Researcher: The target is Enterocin A Immunity, from Enterococcaceae, and the binder is a nanobody. Residue numbers simply count along each chain, not by an antibody numbering scheme.
Target sequence: MKDIKILKTQYQILLDNLIHYGDKSNIPQIQTIKYILNLLDSNPDMTQIKTMNESLYPPRGGLGEFYVWDDDYDKRIDLNEPIDKAKSITWEILMKD
Starting nanobody, the first incumbent: QVQLVESGGGLVQAGGSLRLSCAASGFTFSKSMMWWYRQAPGKEREWVAAINSGGTILWYADSVKGRFTISRDNAKNTVYLQMNSLKPEDTAVYYCNVKKFGAFSPSDEYWGQGTQVTVSA

A model of the two together, with the target as the first chain:
């Protein structure tokens, strides 16, 4: 299904950036995304994936506060654009009926 | 358009209880996470509680854990905040909030008008 392929791509982008730029506080999100990717490969329960996606965004910390800082404004935009898109795209797909 | 209408506020003595409601319309409520915030006079708005779309994940600020319970009824498009053991420091305007598309743009975030809660000593 096209949505599953898109979800896999976007979660991989999030995972790669969390591993590269994140810290120990992001380990729960890394583990959850790895589990989501495994589910998408073999036996996707979209209700379960939606719930797991929501757990990535606690009111404090998590993906909602994950941001890559750079003193150069243009570079900061470039670094965060794929992260912000991946957050938005995964959320939009999982919000669909 | 997105509308959030809080109700259930009022004046209550310390140790008392109130139940707030937030009626939602203009979006797919059952697919949205919902938040409660509050703002006391002269202070910044602060987060109180949150609930995922299915009601299976609940989050609370440390200051309200054990006293407040967030819940939702997706058939009624309503989120609730049960407030027990109220303290004078809980006095604030309480707002419900929804963030569309993961809450990373101010244009994707919506607020109600709020409901006043006043806790007297």
């Amino acid at each position: 299904m096209k949505d599953i392929k898109i979800l896999k791509t976007q979660y991989q982008i999030l995972l790669d950036n969390l591993i590269h730029y994140g810290d120990k506080s992001n380990i729960p999100q890394i583990q959850t995304i790895k589990y989501i990717l495994n589910l998408l490969d073999s036996n996707p329960d979209m209700t379960q994936i939606k719930t797991m996606n929501e757990s990535l965004y606690p009111p404090r910390g998590g993906l909602g506060e994950f941001y890559v800082w750079d003193d150069d404004y243009d570079k900061r935009i470039d670094l965060n654009e794929p992260i912000d898109k991946a957050k938005s795209i995964t959320w939009e797909i999982l919000m669909k009926d | 358009q997105v509308q959030l209408v809080e109700s259930g506020g009022g004046l209550v003595q310390a140790g008392g209880s109130l139940r707030l409601s937030c009626a939602a319309s203009g979006f797919t409520f059952s697919k949205s996470m919902m938040w409660w915030y509050r703002q006391a006079p002269g202070k910044e708005r602060e987060w109180v509680a949150a609930i995922n779309s299915g009601g299976t994940i609940l989050w609370y600020a440390d200051s309200v854990k054990g006293r407040f319970t967030i819940s939702r009824d997706n058939a009624k498009n309503t989120v609730y905040l049960q407030m027990n053991s109220l303290k004078p420091e809980d006095t604030a305007v309480y707002y419900c909030n929804v963030k569309k598309f993961g809450a990373f743009s101010p244009s994707d975030e919506y607020w109600g008008q709020g409901t006043q809660v006043t806790v007297s000593a």
Structures and outcomes alike come from a prediction model; no one has measured binding here. The first round pairs Thr28Asn + Met33Tyr, both in CDR1. What does that do?

Modeller: In the incumbent, Thr28 lightly touches the target's Asp97, while Met33 lies against the target's Glu54 and Trp91. The pair is predicted to impair binding, so the incumbent stays. The model gives no trustworthy position for either new side chain. Tyrosine is bulkier and more polar than methionine, which may suit the spot beside Trp91 less well, but the two changes can't be separated.

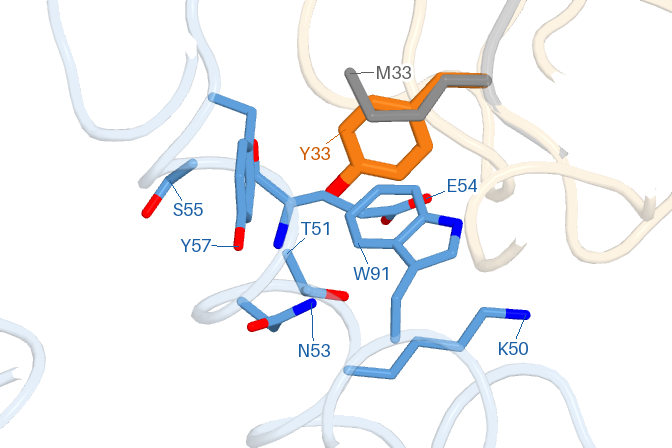
Met33Tyr laid onto the earlier design's pose, with the old side chain in gray, the new one in orange and target residues, including Glu54 and Trp91, in blue. In every panel, a dashed line is a polar contact in that particular model; a bond that most other predictions lack is treated as absent in the text.

Researcher: Now a single change in CDR2, Ser53Tyr. What is Ser53 doing beforehand?

Modeller: Its side chain hydrogen-bonds to the target's Lys50 and Glu54, and its backbone makes another hydrogen bond to Glu54. With tyrosine there, a loss is predicted, and the incumbent is kept. The new residue's placement is too uncertain to read contacts from. Since tyrosine also carries a hydroxyl, size is the likelier problem.

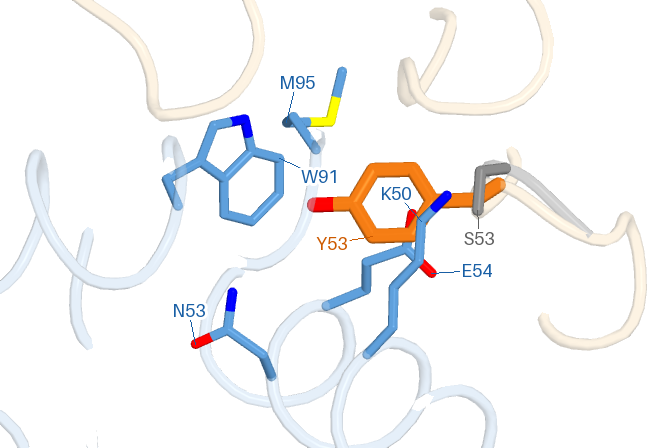
Ser53Tyr laid onto the earlier design's pose, with the target's Lys50, Glu54, Trp91 and Met95 among the residues drawn.

Researcher: Ser30Glu puts a negative charge in CDR1. Is there a positive partner for it?

Modeller: There is a candidate: Ser30 has slight contact with the target's Lys50. Yet predicted binding is unchanged, and the incumbent stays. Glu30 settles on no lasting target contact. Elsewhere, the binder's Trp35 and Ala50 now rest against the target's Pro59, while Ser53 loses its hydrogen bond to Lys50. These shifts may roughly cancel.

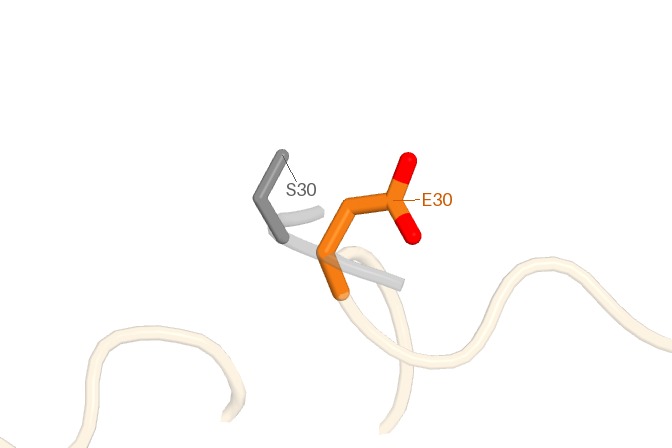
Ser30Glu, where no target residue is close enough to be drawn.

Researcher: The next round joins Lys31Tyr + Asn52His. What do the original residues contribute?

Modeller: Lys31, in CDR1, forms a salt bridge with the target's Asp97 and lies along Met95, though it also sits near the like-charged Lys50. Asn52, in CDR2, hydrogen-bonds to the target's Glu54. Replacing both brings a large predicted loss, so neither change is carried forward. The new side chains have no reliable placement. Tyrosine lacks the positive charge that pairs with Asp97, a probable part of the cost, but the histidine's share is unknown.

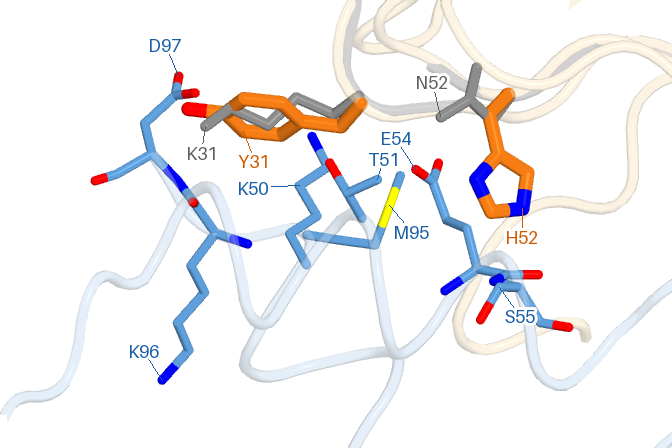
Lys31Tyr + Asn52His laid onto the earlier design's pose, with the target's Lys50, Glu54, Met95 and Asp97 among the residues drawn.

Researcher: What about Thr28Met + Gly102Glu, one change in CDR1 and one in CDR3?

Modeller: Thr28 has only its light touch on the target's Asp97, and Gly102 has no lasting contact. Predicted binding is about level with the incumbent, which remains in place. Met28 finds no stable partner. Glu102 hydrogen-bonds to the target's Ser88, but through its backbone, so the acidic side chain isn't what makes that bond. Ser53 meanwhile loses its bond to Lys50, which may offset the gain.

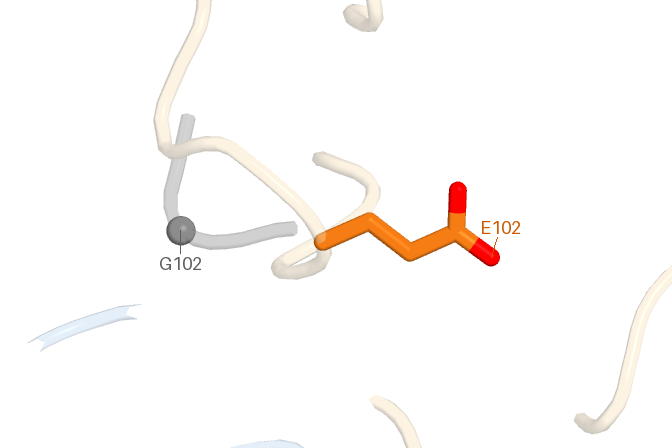
Gly102Glu, with the old binder laid onto the new pose and no target residue close enough to be drawn.

Researcher: Ser53 comes up again, this time as Ser53Glu + Gly102Ser. Does an acid work there?

Modeller: Ser53 still has its hydrogen bonds to the target's Lys50 and Glu54, and Gly102 still has no steady contact. This round is predicted to impair binding, and the incumbent holds. Neither new residue is placed with confidence. Glu53 would bring a negative charge towards the target's Glu54, so repulsion is a reasonable suspicion, though Gly102Ser could also contribute.

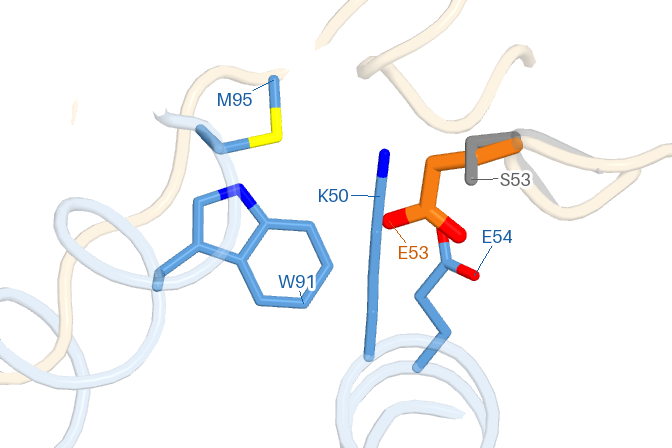
Ser53Glu laid onto the earlier design's pose, with the target's Lys50, Glu54, Trp91 and Met95 drawn.

Researcher: And the opposite charge, in Ser53Arg + Phe104Tyr?

Modeller: The same Ser53 bonds are at stake, along with Phe104 in CDR3, which lies against the target's Tyr57. The predicted loss is large, and the incumbent is unchanged. Again, the model can't place the new side chains reliably. Arginine is far larger than serine, which may be the trouble at 53, but the added hydroxyl at 104 can't be cleared of blame.

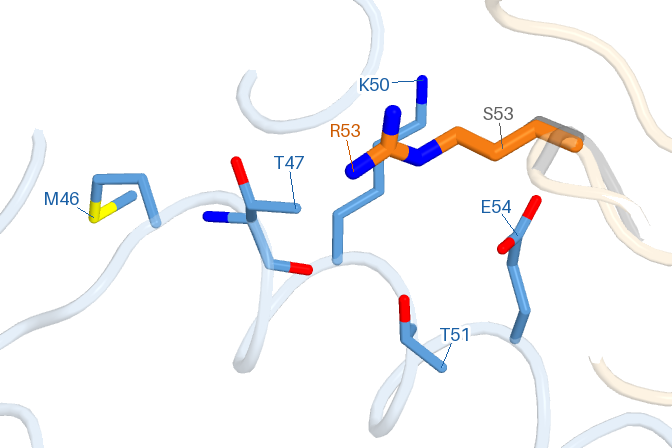
Ser53Arg laid onto the earlier design's pose, with the target's Met46, Thr47, Lys50, Thr51 and Glu54 drawn.

Researcher: Lys100Asp + Ser107Arg changes two CDR3 positions. Do the originals touch the target?

Modeller: Neither does so steadily. The pair is predicted to improve binding, so both changes are carried forward into a new incumbent. Asp100 forms a salt bridge with the target's Lys96, a natural match of opposite charges where the binder had a positive one. Arg107 still lacks a stable target contact, and Trp35 now lies on the target's Pro59. The contacts point towards Asp100, but no variant isolates it.

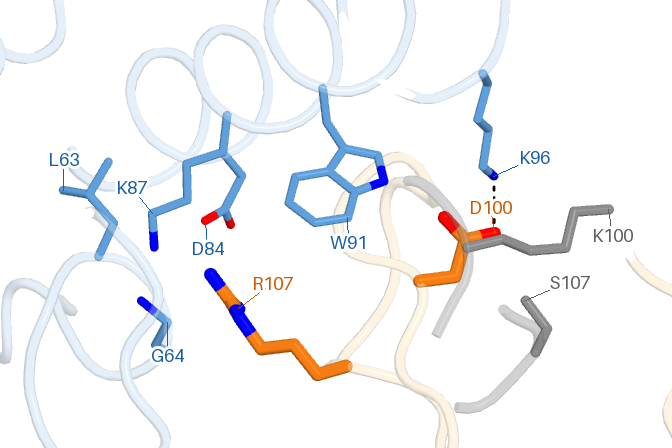
Lys100Asp + Ser107Arg, with the target's Asp84, Lys87, Trp91 and Lys96 among the residues drawn.

Researcher: Building on that, Ser53Thr is a much gentler change at 53. Does it behave differently from the larger ones?

Modeller: In this incumbent, Ser53 hydrogen-bonds to the target's Glu54 through both side chain and backbone. Threonine keeps the hydroxyl and adds one methyl group, yet a large loss in binding is predicted. The incumbent stays. No dependable pose shows what happens to the bonds, but the result suggests there is very little spare room.

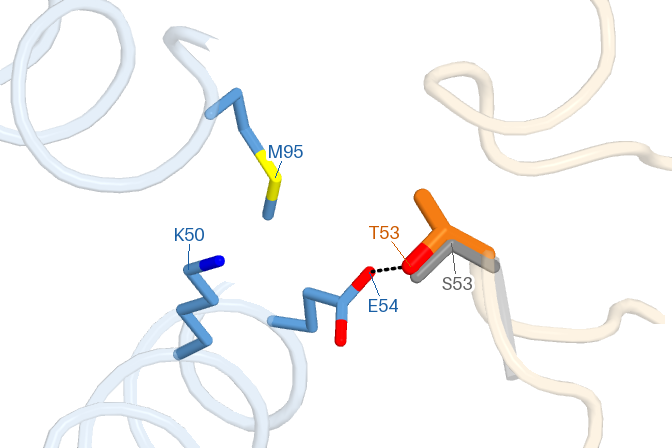
Ser53Thr, with the target's Lys50, Glu54 and Met95 drawn.

Researcher: Back to CDR3 for Gly102Arg + Ser105Pro. What is there to lose?

Modeller: Gly102 has a backbone hydrogen bond to the target's Ser88; Ser105 has no steady contact. Predicted binding is improved, and both changes join the incumbent. Arg102 lightly meets the target's Ser88 and Trp91, while Pro105 grazes Tyr67 and Asp84. The larger shift is at Phe104, which now contacts the target's Tyr57 and Lys87 and makes a backbone hydrogen bond to Ser88. Phe101 loses its contact with Tyr57. Better use of Phe104's large aromatic surface may explain the gain, whichever change prompts it.

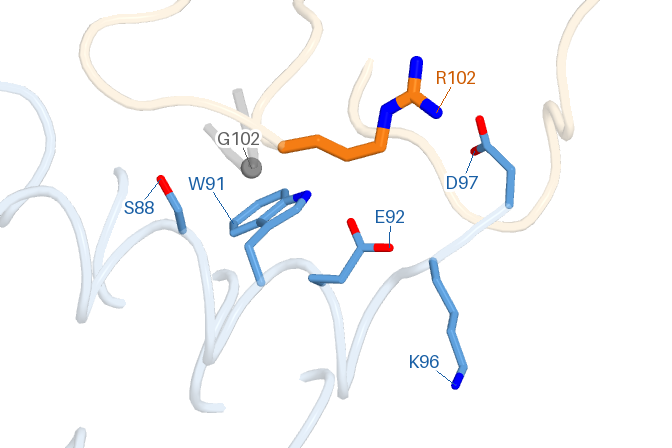
Gly102Arg, with the target's Ser88, Trp91, Glu92, Lys96 and Asp97 drawn.

Researcher: Next, two residues shrink at once: Met33Val + Pro105Ala. How does that fare?

Modeller: Met33 lies against the target's Glu54 and Trp91, and Pro105 has its light contacts with Tyr67 and Asp84. A large loss is predicted, so the incumbent is retained. Val33 only skims Glu54 and Trp91, and Ala105 reaches nothing steadily. Phe104 gains Trp91 but gives up Asp84 and its backbone bond to Ser88. Smaller side chains covering less of the target would fit this result, without showing which change matters more.

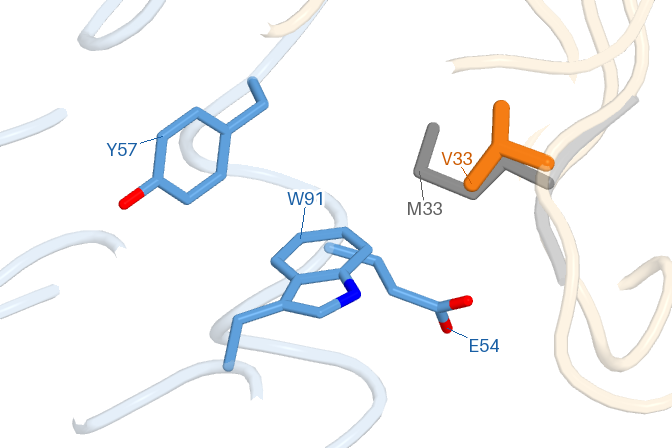
Met33Val, with the target's Glu54, Tyr57 and Trp91 drawn.

Researcher: Trp35Met removes a large aromatic on its own. Is that residue important?

Modeller: Trp35 makes slight contact with the target's Pro59. Swapping it leaves predicted binding essentially where it was, and the incumbent is kept. Met35 has no lasting target contact. With so little touching to begin with, there is probably little to lose.

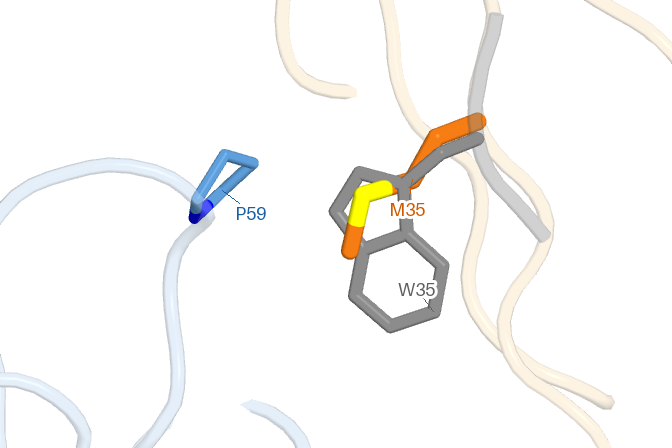
Trp35Met, with the target's Pro59 drawn.

Researcher: Arg102Lys + Pro105Ala keeps the positive charge at 102. Is charge enough?

Modeller: Arg102 lightly touches the target's Ser88 and Trp91, and Pro105 touches Tyr67 and Asp84. The round is predicted to impair binding badly, and the incumbent stays. Neither replacement has a trustworthy position. Lysine keeps the charge but is smaller than arginine, so size may count too; Pro105Ala, however, may carry much of the loss.

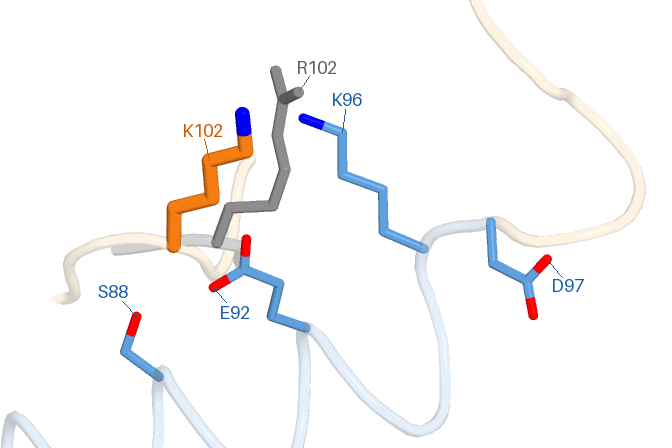
Arg102Lys, with the target's Ser88, Glu92, Lys96 and Asp97 drawn.

Researcher: Then Phe101Tyr + Pro105Met. Does Phe101's contact survive?

Modeller: Phe101 lies against the target's Trp91, and Tyr101 does the same. Pro105's light contacts with Tyr67 and Asp84 disappear, as Met105 finds nothing steady. Even so, the outcome is a predicted loss, and the incumbent remains. Phe104 gives up Lys87 and its backbone bond to Ser88, which is the likeliest reason, though either change could be behind it.

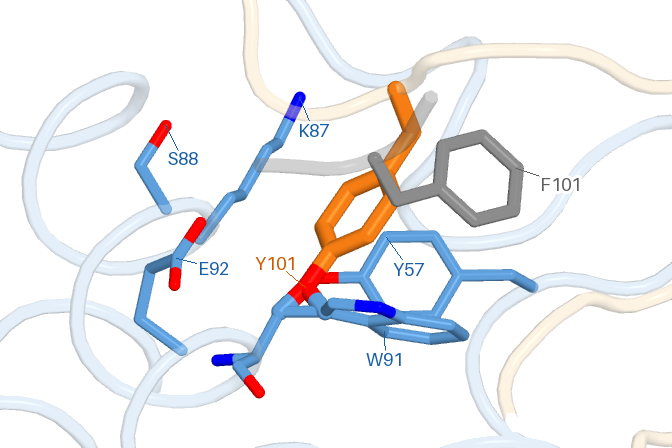
Phe101Tyr, with the target's Tyr57, Lys87, Ser88, Trp91 and Glu92 drawn.

Researcher: Ser53Ile + Phe104Gln swaps polar for greasy at one site and greasy for polar at the other. What follows?

Modeller: Ser53 holds Glu54 through its two hydrogen bonds. Phe104 lies among the target's Tyr57, Asp84, Lys87 and Ser88, with a backbone bond to Ser88. Predicted binding is sharply reduced, and neither change is kept. The new poses are not reliable. Isoleucine can't hydrogen-bond through its side chain and glutamine has no aromatic ring, so each could plausibly cost something.

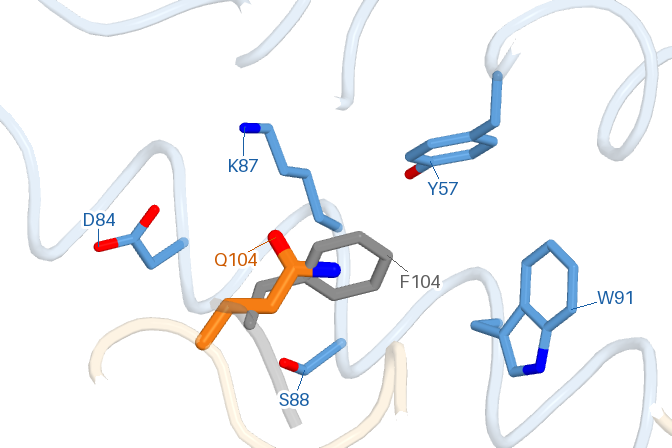
Phe104Gln, with the target's Tyr57, Asp84, Lys87, Ser88 and Trp91 drawn.

Researcher: Arg102Gln + Pro105Leu revisits both CDR3 positions. Can an uncharged residue serve at 102?

Modeller: Arg102 starts with light contact on the target's Ser88 and Trp91, and Pro105 with the same on Tyr67 and Asp84. The model forecasts a large loss, leaving the incumbent in place. Gln102 reaches only Ser88, and Leu105 holds nothing steadily. Phe104 again loses Lys87 and its backbone bond to Ser88. The missing charge and shorter reach at 102 may add to that, but the pair isn't separated.

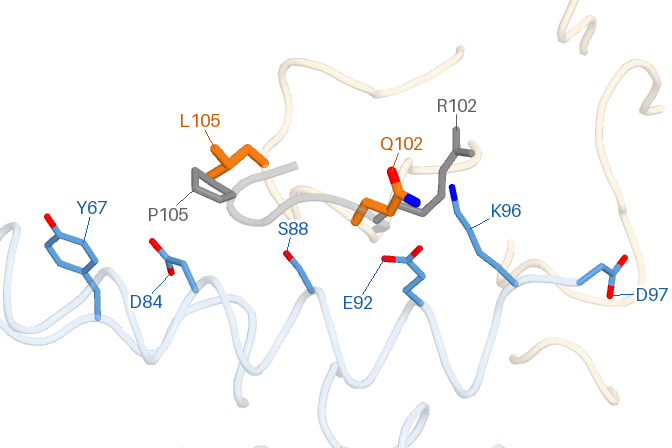
Arg102Gln + Pro105Leu, with the target's Tyr67, Asp84, Ser88 and Glu92 among the residues drawn.

Researcher: Now Thr56Ser + Phe101Met, across CDR2 and CDR3. What changes?

Modeller: Thr56 has slight contact with the target's Thr51, and Phe101 lies against Trp91. This round brings a large predicted gain, and both changes enter the incumbent. Ser56 touches Thr51 just as lightly. Met101 reaches both Tyr57 and Trp91, while Arg102 gains a backbone bond to Ser88 and contacts with Trp91 and Glu92. Phe104 loses its contact with Ser88's side. A greasy, non-aromatic side chain seems to suit the two target aromatics, though Thr56Ser isn't ruled out as a contributor.

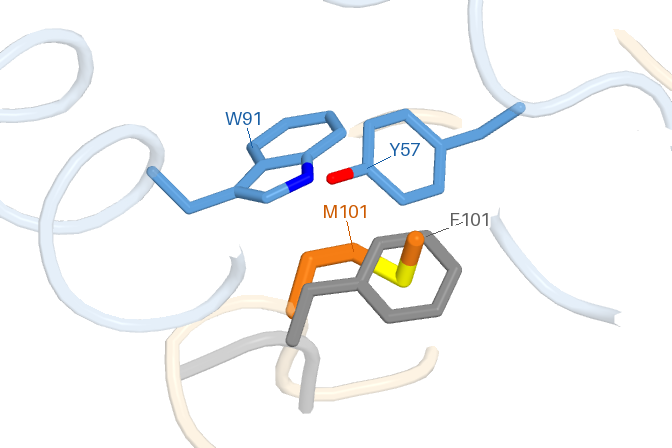
Phe101Met, with the target's Tyr57 and Trp91 drawn.

Researcher: Ala103Asn sits in the middle of that same loop. Does the added polarity matter?

Modeller: Ala103 lightly touches the target's Ser88. The change is predicted to improve binding and is carried forward. Asn103 has the same light touch on Ser88, so the contacts don't explain the gain.

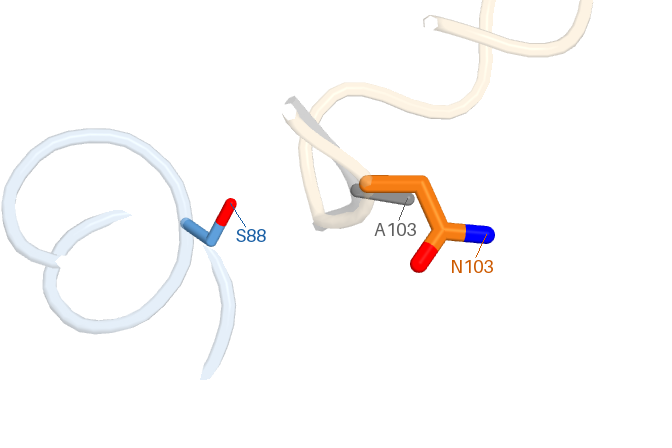
Ala103Asn, with the target's Ser88 drawn.

Researcher: Which design stands as the overall best, and how far is it from the start?

Modeller: The incumbent after Ala103Asn, with a large predicted gain over the starting design. It carries Thr56Ser, Lys100Asp, Phe101Met, Gly102Arg, Ala103Asn, Ser105Pro and Ser107Arg.
Final nanobody: QVQLVESGGGLVQAGGSLRLSCAASGFTFSKSMMWWYRQAPGKEREWVAAINSGGSILWYADSVKGRFTISRDNAKNTVYLQMNSLKPEDTAVYYCNVKDMRNFPPRDEYWGQGTQVTVSA

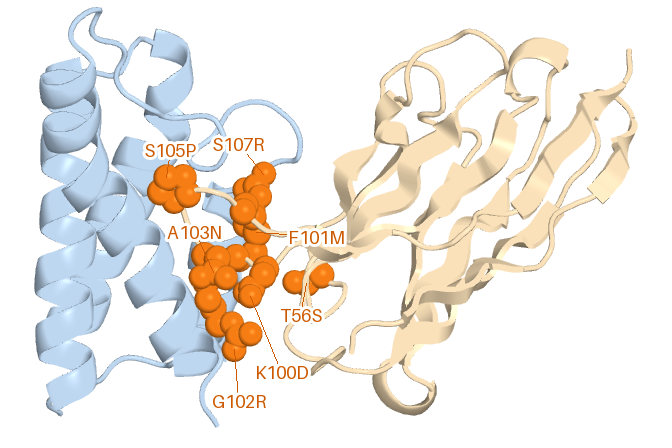
The whole final complex, with the target in pale blue, the binder in pale orange and the side chains that differ from the start as orange spheres.

Researcher: So what does this target want from a binder?

Modeller: The predictions favor a small serine at 53, bonded to the target's Glu54. Tyrosine and threonine each lose there alone, and glutamate, arginine and isoleucine lose in pairs, so anything larger is best avoided. They also favor keeping Lys31 for Asp97 and Asn52 for Glu54, though those two are only tested together. Met33 suits Glu54 and Trp91 better than tyrosine or valine appears to, again judging from paired changes.

In CDR3, the predictions favor a greasy methionine at 101 against Tyr57 and Trp91, and an aromatic phenylalanine at 104 near Tyr57, Asp84 and Lys87. Arginine at 102 lies near Trp91, Glu92 and Met95 in the final model, where its positive charge suits Glu92. Proline at 105 looks worth keeping: alanine, methionine and leucine all accompany losses, but always beside another change. Asp100 arrives with a gain and a salt bridge to Lys96, yet that bridge is absent from the final contacts, so its value is less certain. Positions 30 and 35 look more forgiving, as Ser30Glu and Trp35Met each leave predicted binding about level.